User: The target is a PTS EIIB type-3 domain-containing protein from Bacillota, and the binder is a nanobody. Where do they meet?

Target sequence: MNIYLFCSGGFSTSLLAQNMKNEFNKQGYDDIEVEAYDYGSLDDVVEDADLILLAPQIAWVKNDVNEEYPEKKVMVMEMTDFGSMNGERMVNKIKESLGI

Starting nanobody: QVQLQESGGGLVQAGGSLRLSCAASGTIDIILLAGWYRQAPGKEREFVAAIKGDTITWYADSVKGRFTISRDNAKNTVYLQMNSLKPEDTAVYYCAVMVWDPEEPDFFDYWGQGTQVTVSS

Predicted complex (target, then binder):
Amino acid sequence: MNIYLFCSGGFSTSLLAQNMKNEFNKQGYDDIEVEAYDYGSLDDVVEDADLILLAPQIAWVKNDVNEEYPEKKVMVMEMTDFGSMNGERMVNKIKESLGI
Amino acid sequence: QVQLQESGGGLVQAGGSLRLSCAASGTIDIILLAGWYRQAPGKEREFVAAIKGDTITWYADSVKGRFTISRDNAKNTVYLQMNSLKPEDTAVYYCAVMVWDPEEPDFFDYWGQGTQVTVSS
Repeated sequence: MNIYLFCSGGFSTSLLAQNMKNEFNKQGYDDIEVEAYDYGSLDDVVEDADLILLAPQIAWVKNDVNEEYPEKKVMVMEMTDFGSMNGERMVNKIKESLGI
Repeated sequence: QVQLQESGGGLVQAGGSLRLSCAASGTIDIILLAGWYRQAPGKEREFVAAIKGDTITWYADSVKGRFTISRDNAKNTVYLQMNSLKPEDTAVYYCAVMVWDPEEPDFFDYWGQGTQVTVSS
């Protein structure tokens, strides 16, 4: 399962992706990949994504992404989850949304 | 807008120590997260360390126990204390910060220009 995290900055998102992957592994999900990409790369990598996760800085693109890729699940991170860098909160929200 | 300036790099023998500094200047609202990345010749940039607030830290496995990240909020400066240096630590070290801008409101990342660290055997 591939969770792709999209942002415009690179630093904060790559750290959050690492924390989320570590938290998935801690919870026994060894087959979940969490990778961070710049939003400009979305079209190049989206085919392999099982979940598109948007940073709050680019929340405004959600409708465009839903229109272009209607088969993909898209979530926008809340500012408090992003600002905390707490992988556990974000992982638990994803688990609830995906029913896993 | 924020500018970051790294300093403290240089040449050191294996087993030695260096302390990197990253001074933030410009229109600085609130630095929530700060970190260090490095890039060796012919390799991709890799995570080294990060700090949130004053106390919550993350380290790459390759540097745990040898490197310590800290910050001085009064000086808007982030530090990386590097002990027990190895030739494999040779790289350009980049500082980065995440800033909260209450006027937007949103988070913004900024990167420094890098400082060279060379560890000779």

Model: The site centres on target residues G9 to N19, including F11 and L15, along with Q57 and the stretch from M79 to M85. The nanobody meets it with its CDR loops and part of its framework. Numbering runs sequentially along each chain, with no antibody scheme. All structures and outcomes here are computed predictions, unverified by measurement.

User: Does G35Y make the nanobody bind the target better?

Model: No, it is predicted to bind worse. Binder G35, in CDR1, only grazes target F11, and with tyrosine there the complex has no reliable arrangement. There may be too little room for a ring. The parent sequence, meaning the best design so far, stays unchanged.

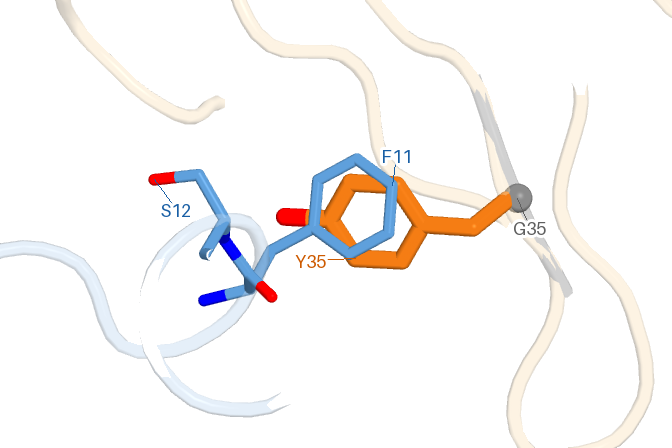
G35Y overlaid on the parent's pose, with the old residue in gray, the new in orange, and target F11 and S12 in blue. Throughout, dashed lines are the polar contacts of just the one model drawn; some don't hold up in repeat predictions, and the text doesn't count them.

User: If we swap in D106Q, does the binder hold on any differently?

Model: Yes, it is predicted to hold on better. In CDR3, D106 rests against target Q57. Glutamine keeps that contact, reaches target P56 and hydrogen-bonds to its backbone. The longer side chain and its amide, which can donate a hydrogen bond where aspartate cannot, probably explain the gain. This mutant becomes the parent sequence.

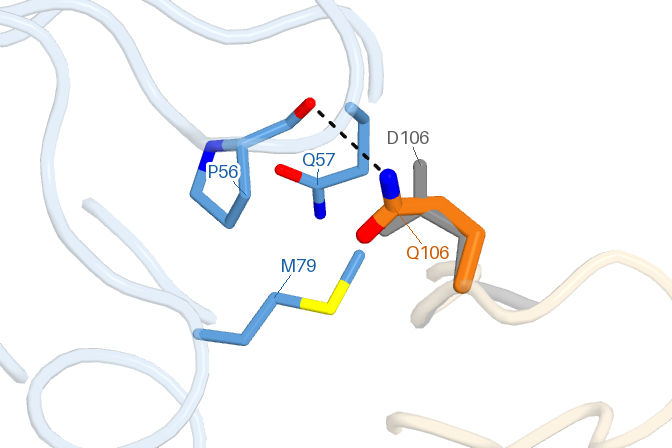
D106Q beside target P56, Q57 and M79.

User: If we introduce V97P, should we expect an improvement?

Model: No, expect a large decline. Binder V97, in CDR3, has only marginal contact with target F11, yet the mutant cannot be placed confidently. Proline removes a backbone NH and restricts the chain, so it may disturb the neighbouring A96 and M98, which both meet target F11.

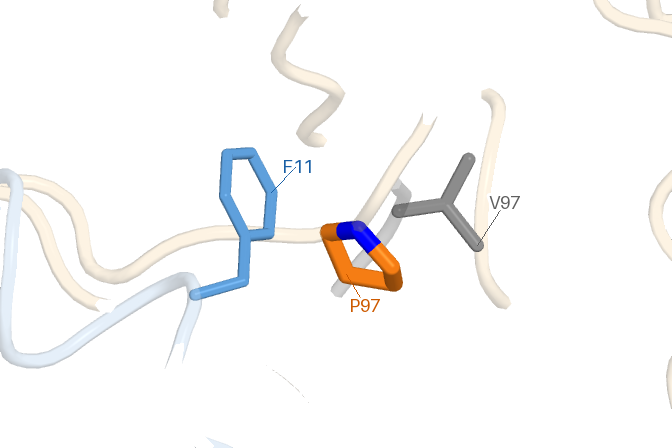
V97P overlaid on the parent's pose, near target F11.

User: Suppose we introduce A50N+Q106A. What happens to binding?

Model: Predicted binding decreases sharply. In the parent sequence, A50 in CDR2 touches target L15, while Q106 engages target P56 and Q57. The mutant has no dependable binding mode. Asparagine would put a polar group beside a leucine, and alanine cannot make glutamine's hydrogen bond, so either substitution could be responsible.

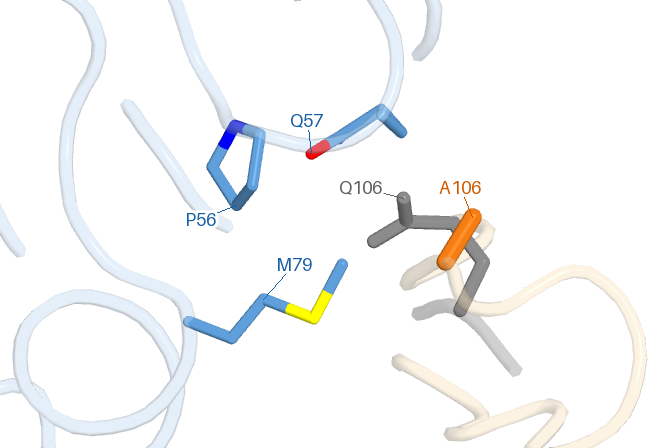
Q106A with target P56, Q57 and M79.

User: Predict the effect of A34G+A50V+P105N on complex formation.

Model: Complex formation is predicted to be disfavoured. Binder positions 34 in CDR1 and 105 in CDR3 still only brush target F11 and M79, respectively, while position 50 switches from target L15 to F11. Binder L33 loses target S12, binder F47 loses target L15, and binder W58 loses its hydrogen bond to target N19. This suggests a shifted fit, though no single substitution can be blamed.

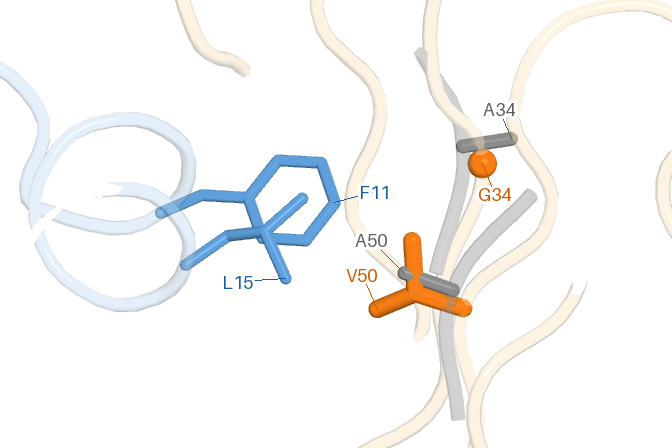
A50V and A34G with target F11 and L15.

User: Where does M98Q stand relative to the parent sequence?

Model: Far behind it in predicted binding. M98, in CDR3, nestles among target F11, S12, F82 and M85, and the glutamine mutant finds no convincing placement. An amide is probably a poor replacement for a nonpolar chain in this largely hydrophobic pocket.

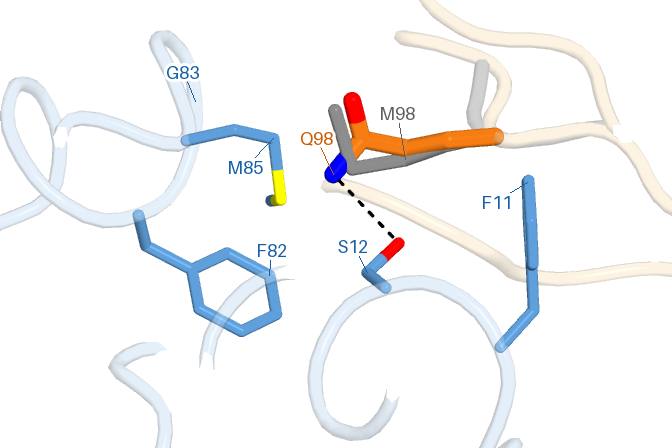
M98Q among target F11, S12, F82, G83 and M85.

User: Does L33V make the nanobody bind better?

Model: Yes, predicted binding goes up. L33, in CDR1, touches target F11, S12, L15 and M85, whereas valine keeps only F11. Lost contacts do not themselves explain a gain, but a smaller side chain may let the surrounding surfaces settle together more easily. V33 is carried forward.

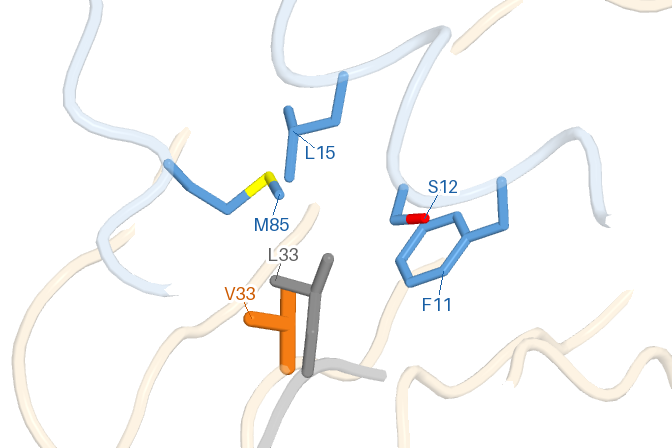
L33V with target F11, S12, L15 and M85.

User: If we swap M98Q into this new parent sequence, does its hold change?

Model: Yes, it is predicted to lose much of its hold. Glutamine touches target F11 and hydrogen-bonds to S12, but gives up methionine's contacts with target F82 and M85. Binder K52 and W58 also lose their packing against target S84 and M85, respectively, and binder Q106 loses its bond to target P56. The new polar contact apparently cannot make up for this.

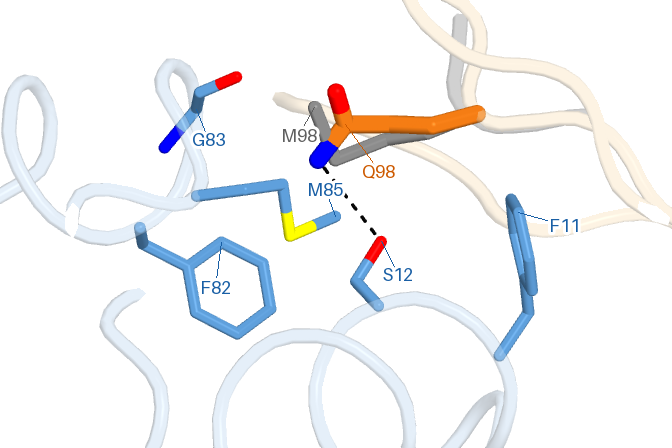
M98Q with target F11, S12, F82, G83 and M85.

User: Should we expect L32N+V33L+Q106N to improve the binder?

Model: No, expect a decline. Position 32, in CDR1, makes no lasting contact either way. L33 regains target S12, L15 and M85, and N106 keeps the bond to target P56 while touching P56, Q57 and M79. Elsewhere, binder A50 loses target L15, and hydrogen bonds vanish between binder K52 and target S84 and between the binder's F107 backbone and target Q57. Restoring leucine plausibly contributes, but its effect is not isolated here.

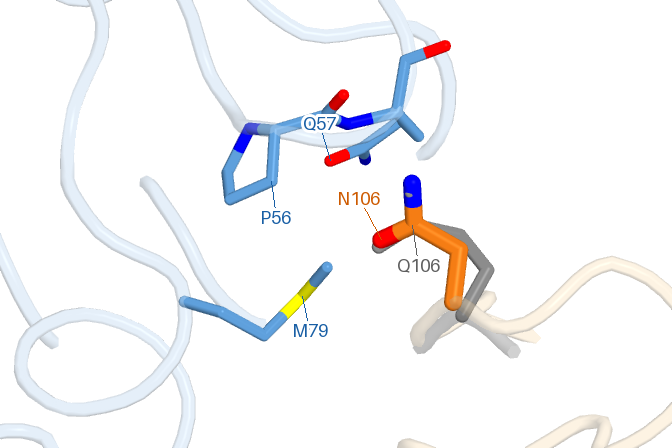
Q106N beside target P56, Q57 and M79.

User: What happens to binding with A50M?

Model: It is predicted to fall steeply. Binder A50 fits against target L15 with just a methyl group, and methionine leaves the complex without a trustworthy pose. Since both are nonpolar, crowding is the likely problem.

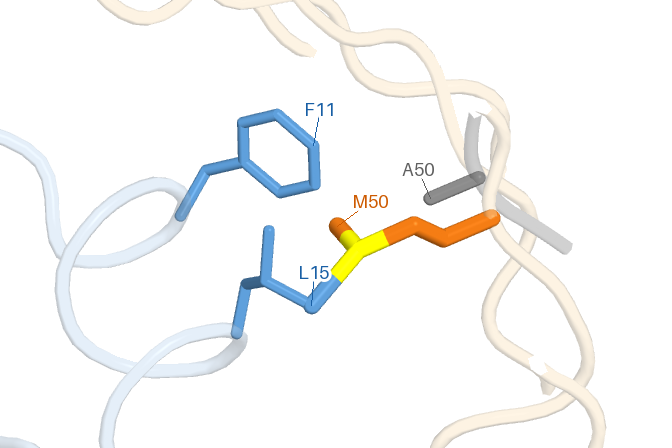
A50M near target F11 and L15.

User: Predict how M98N affects complex formation.

Model: It is predicted to be disfavoured. Asparagine keeps target F11, S12 and F82 and hydrogen-bonds to S12, but loses M85. Binder L32 gains target F82, and binder K52 bonds to the backbone of target G83, while binder F107 loses G83. As with glutamine, polar bonding seems a poor trade for methionine's hydrophobic reach.

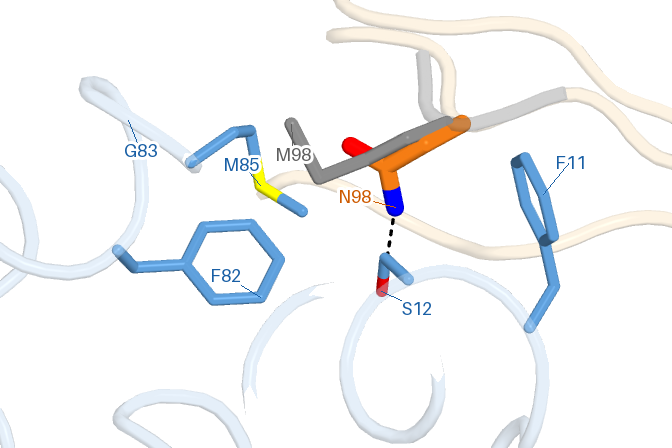
M98N among target F11, S12, F82, G83 and M85.

User: Where does L32N+G53I+F108Y stand against the parent sequence?

Model: Ahead of it in predicted binding. Unlike leucine, N32 hydrogen-bonds to the backbone of target G83. Positions 53 in CDR2 and 108 in CDR3 have no persistent target contact before or after. Binder Q106 gains target M79, while binder K52 loses its bond to the target's S84 backbone. The N32 bond may help, but it is absent in the earlier mutant containing L32N, and the credit cannot be divided. All three substitutions are kept.

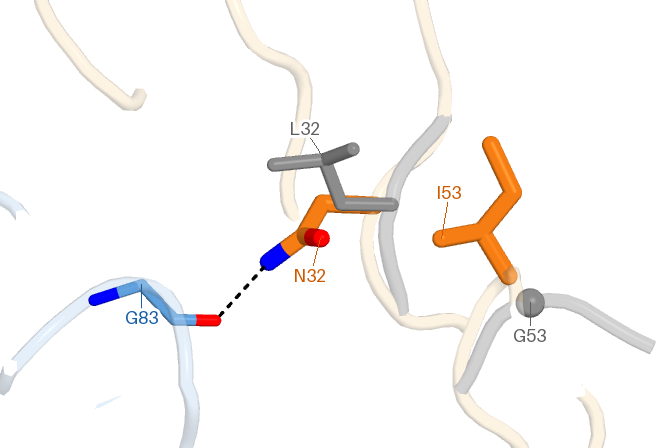
L32N and G53I with target G83.

User: Does V33Q+D109E make it bind better?

Model: No, it is predicted to bind far worse, with no well-defined complex. In the parent sequence, V33 touches target F11, and D109 in CDR3 hydrogen-bonds to the backbone of target G10, F11 and S12 and to the S12 side chain. A carboxylate suits the exposed NH groups at the start of a helix. Glutamate keeps the charge but may overshoot, and glutamine at 33 could also hurt.

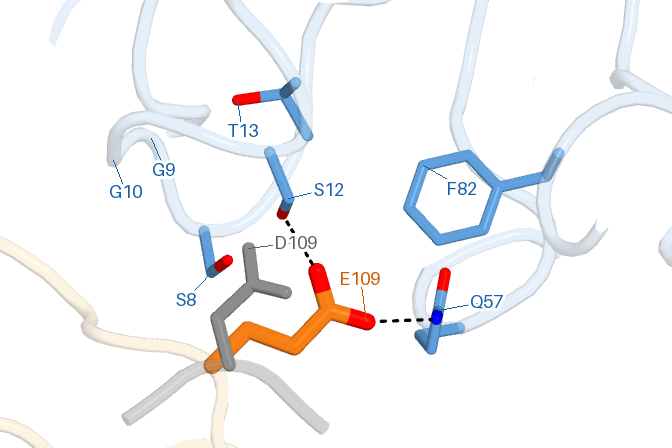
D109E with target residues including G9, G10, S12 and T13.

User: If we swap in A50L+A96K, does the hold change?

Model: Yes, the modelled hold is much weaker, and the binder's placement becomes uncertain. Binder A50 lies against target L15, and A96 in CDR3 against target F11. Leucine may crowd the first spot, while lysine would bring bulk and charge to the second. Their effects cannot be separated.

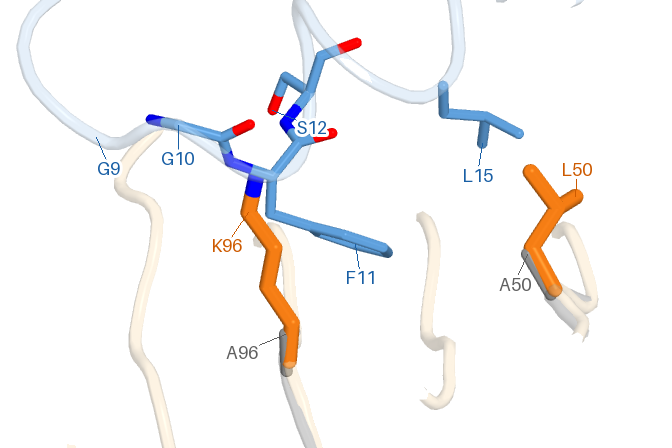
A50L+A96K overlaid on the parent's pose, with target G9 to S12 and L15.

User: If we introduce P105K+F107Y+D109P, should the binder improve?

Model: No, expect a large decline. In the parent's CDR3, P105 skims target M79, F107 lies against target M79, F82 and G83, and D109 bonds to target G10 through S12. No reliable pose emerges for the mutant. Proline cannot reproduce the aspartate's hydrogen bonds, a plausible cause, although the other substitutions may contribute.

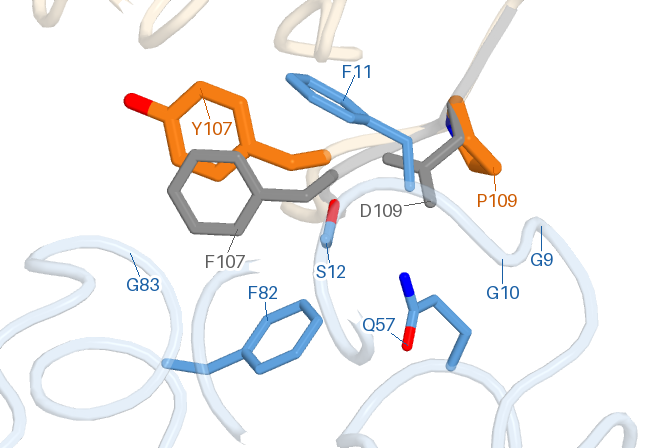
D109P and F107Y overlaid on the parent's pose, with target G9 to S12, Q57, F82 and G83.

User: Suppose M98Q goes into the current parent sequence. What happens to binding?

Model: Predicted binding decreases. Q98 touches target F11 and hydrogen-bonds to S12 and the F82 backbone, but lacks methionine's packing against S12, F82 and M85. Binder V33 picks up target M85, while binder D109 loses its bond to target G10. The penalty is milder than before, yet the pocket still appears to prefer a nonpolar occupant.

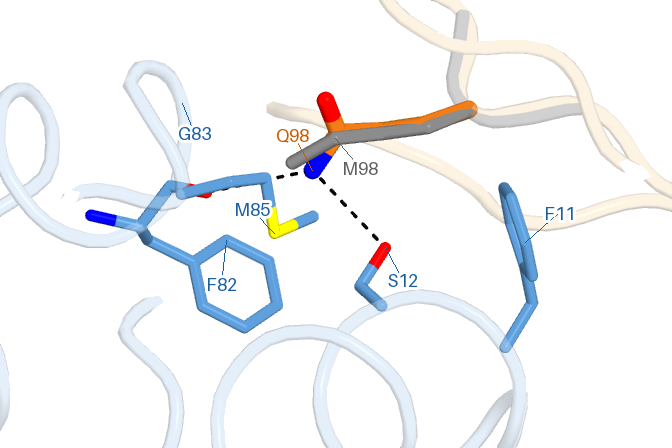
M98Q beside target F11, S12, F82, G83 and M85.

User: Predict the effect of V33I on complex formation.

Model: It is predicted to be strongly disfavoured. Isoleucine keeps target F11 and adds L15 and M85, but binder W58 loses its hydrogen bond to target N19. Leucine reaches those residues too and also trails valine, so extra bulk here may push the surfaces out of register.

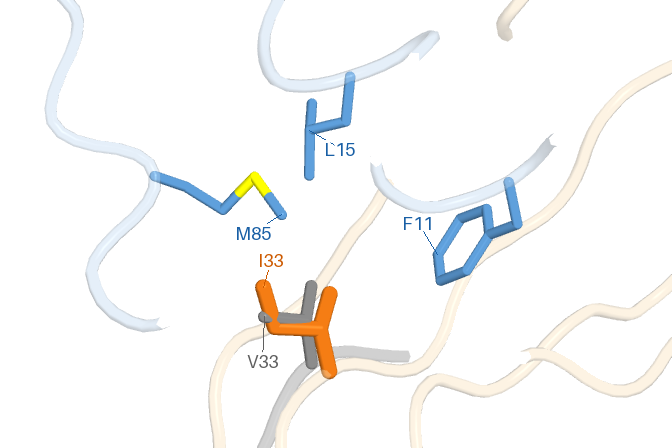
V33I with target F11, L15 and M85.

User: Where does D29G+K52H stand relative to the parent sequence?

Model: Ahead, according to the prediction. In CDR2, histidine keeps lysine's contact with target S84 and adds a hydrogen bond to the target's G83 backbone. Position 29, in CDR1, has no stable contact in either form, and binder Y37 loses its packing against target S14. The new bond could explain the gain, but D29G may matter too. Both are kept.

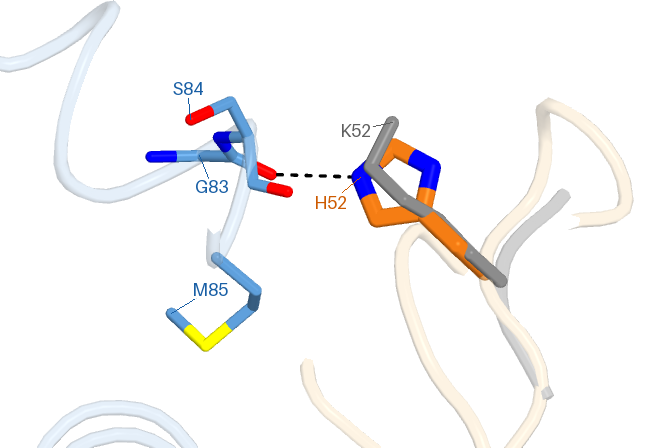
K52H beside target G83, S84 and M85.

User: Which design is best overall?

Model: That mutant, which carries D29G+L32N+L33V+K52H+G53I+D106Q+F108Y. It is predicted to bind far better than the starting nanobody, with a confidently modelled interface.

Final sequence: QVQLQESGGGLVQAGGSLRLSCAASGTIGIINVAGWYRQAPGKEREFVAAIHIDTITWYADSVKGRFTISRDNAKNTVYLQMNSLKPEDTAVYYCAVMVWDPEEPQFYDYWGQGTQVTVSS

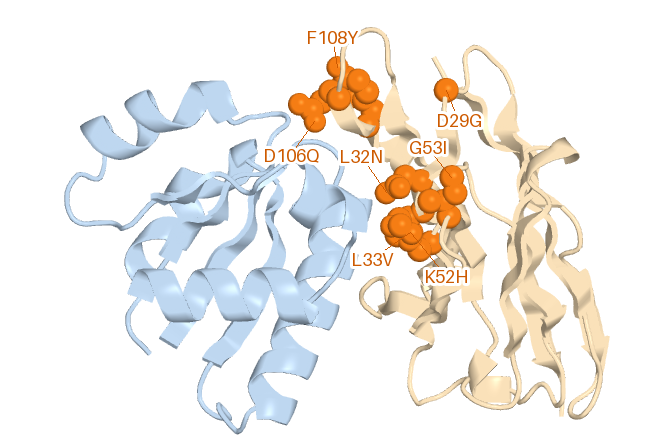
The whole final complex, with the target pale blue, the binder pale orange and side chains that differ from the start as orange spheres.

User: What does this target want from a binder?

Model: The predictions favour a closely fitted hydrophobic centre. Binder M98 fills the pocket formed by target F11, F82 and M85, while binder V33, Y37, A96 and W111 surround F11. Binder F47, A50 and W58 cover target L15, and binder W100 and F107 cover target M79, though none of these aromatic residues is varied alone.

Around that centre, they favour polar side chains that reach the target's backbone: binder D109 to target G10 through S12, Q106 to target P56, and N32 and H52 to target G83. Of these, only Q106 has its benefit isolated by a single substitution.

They argue against amides at binder position 98, side chains larger than valine at 33, bulk at 35 or 50, and proline at 97. Replacing D109 or putting lysine at 96 also looks risky, on the evidence of combined substitutions. Added contacts alone are a poor guide, since the predictions favour side chains whose size and polarity match the space available.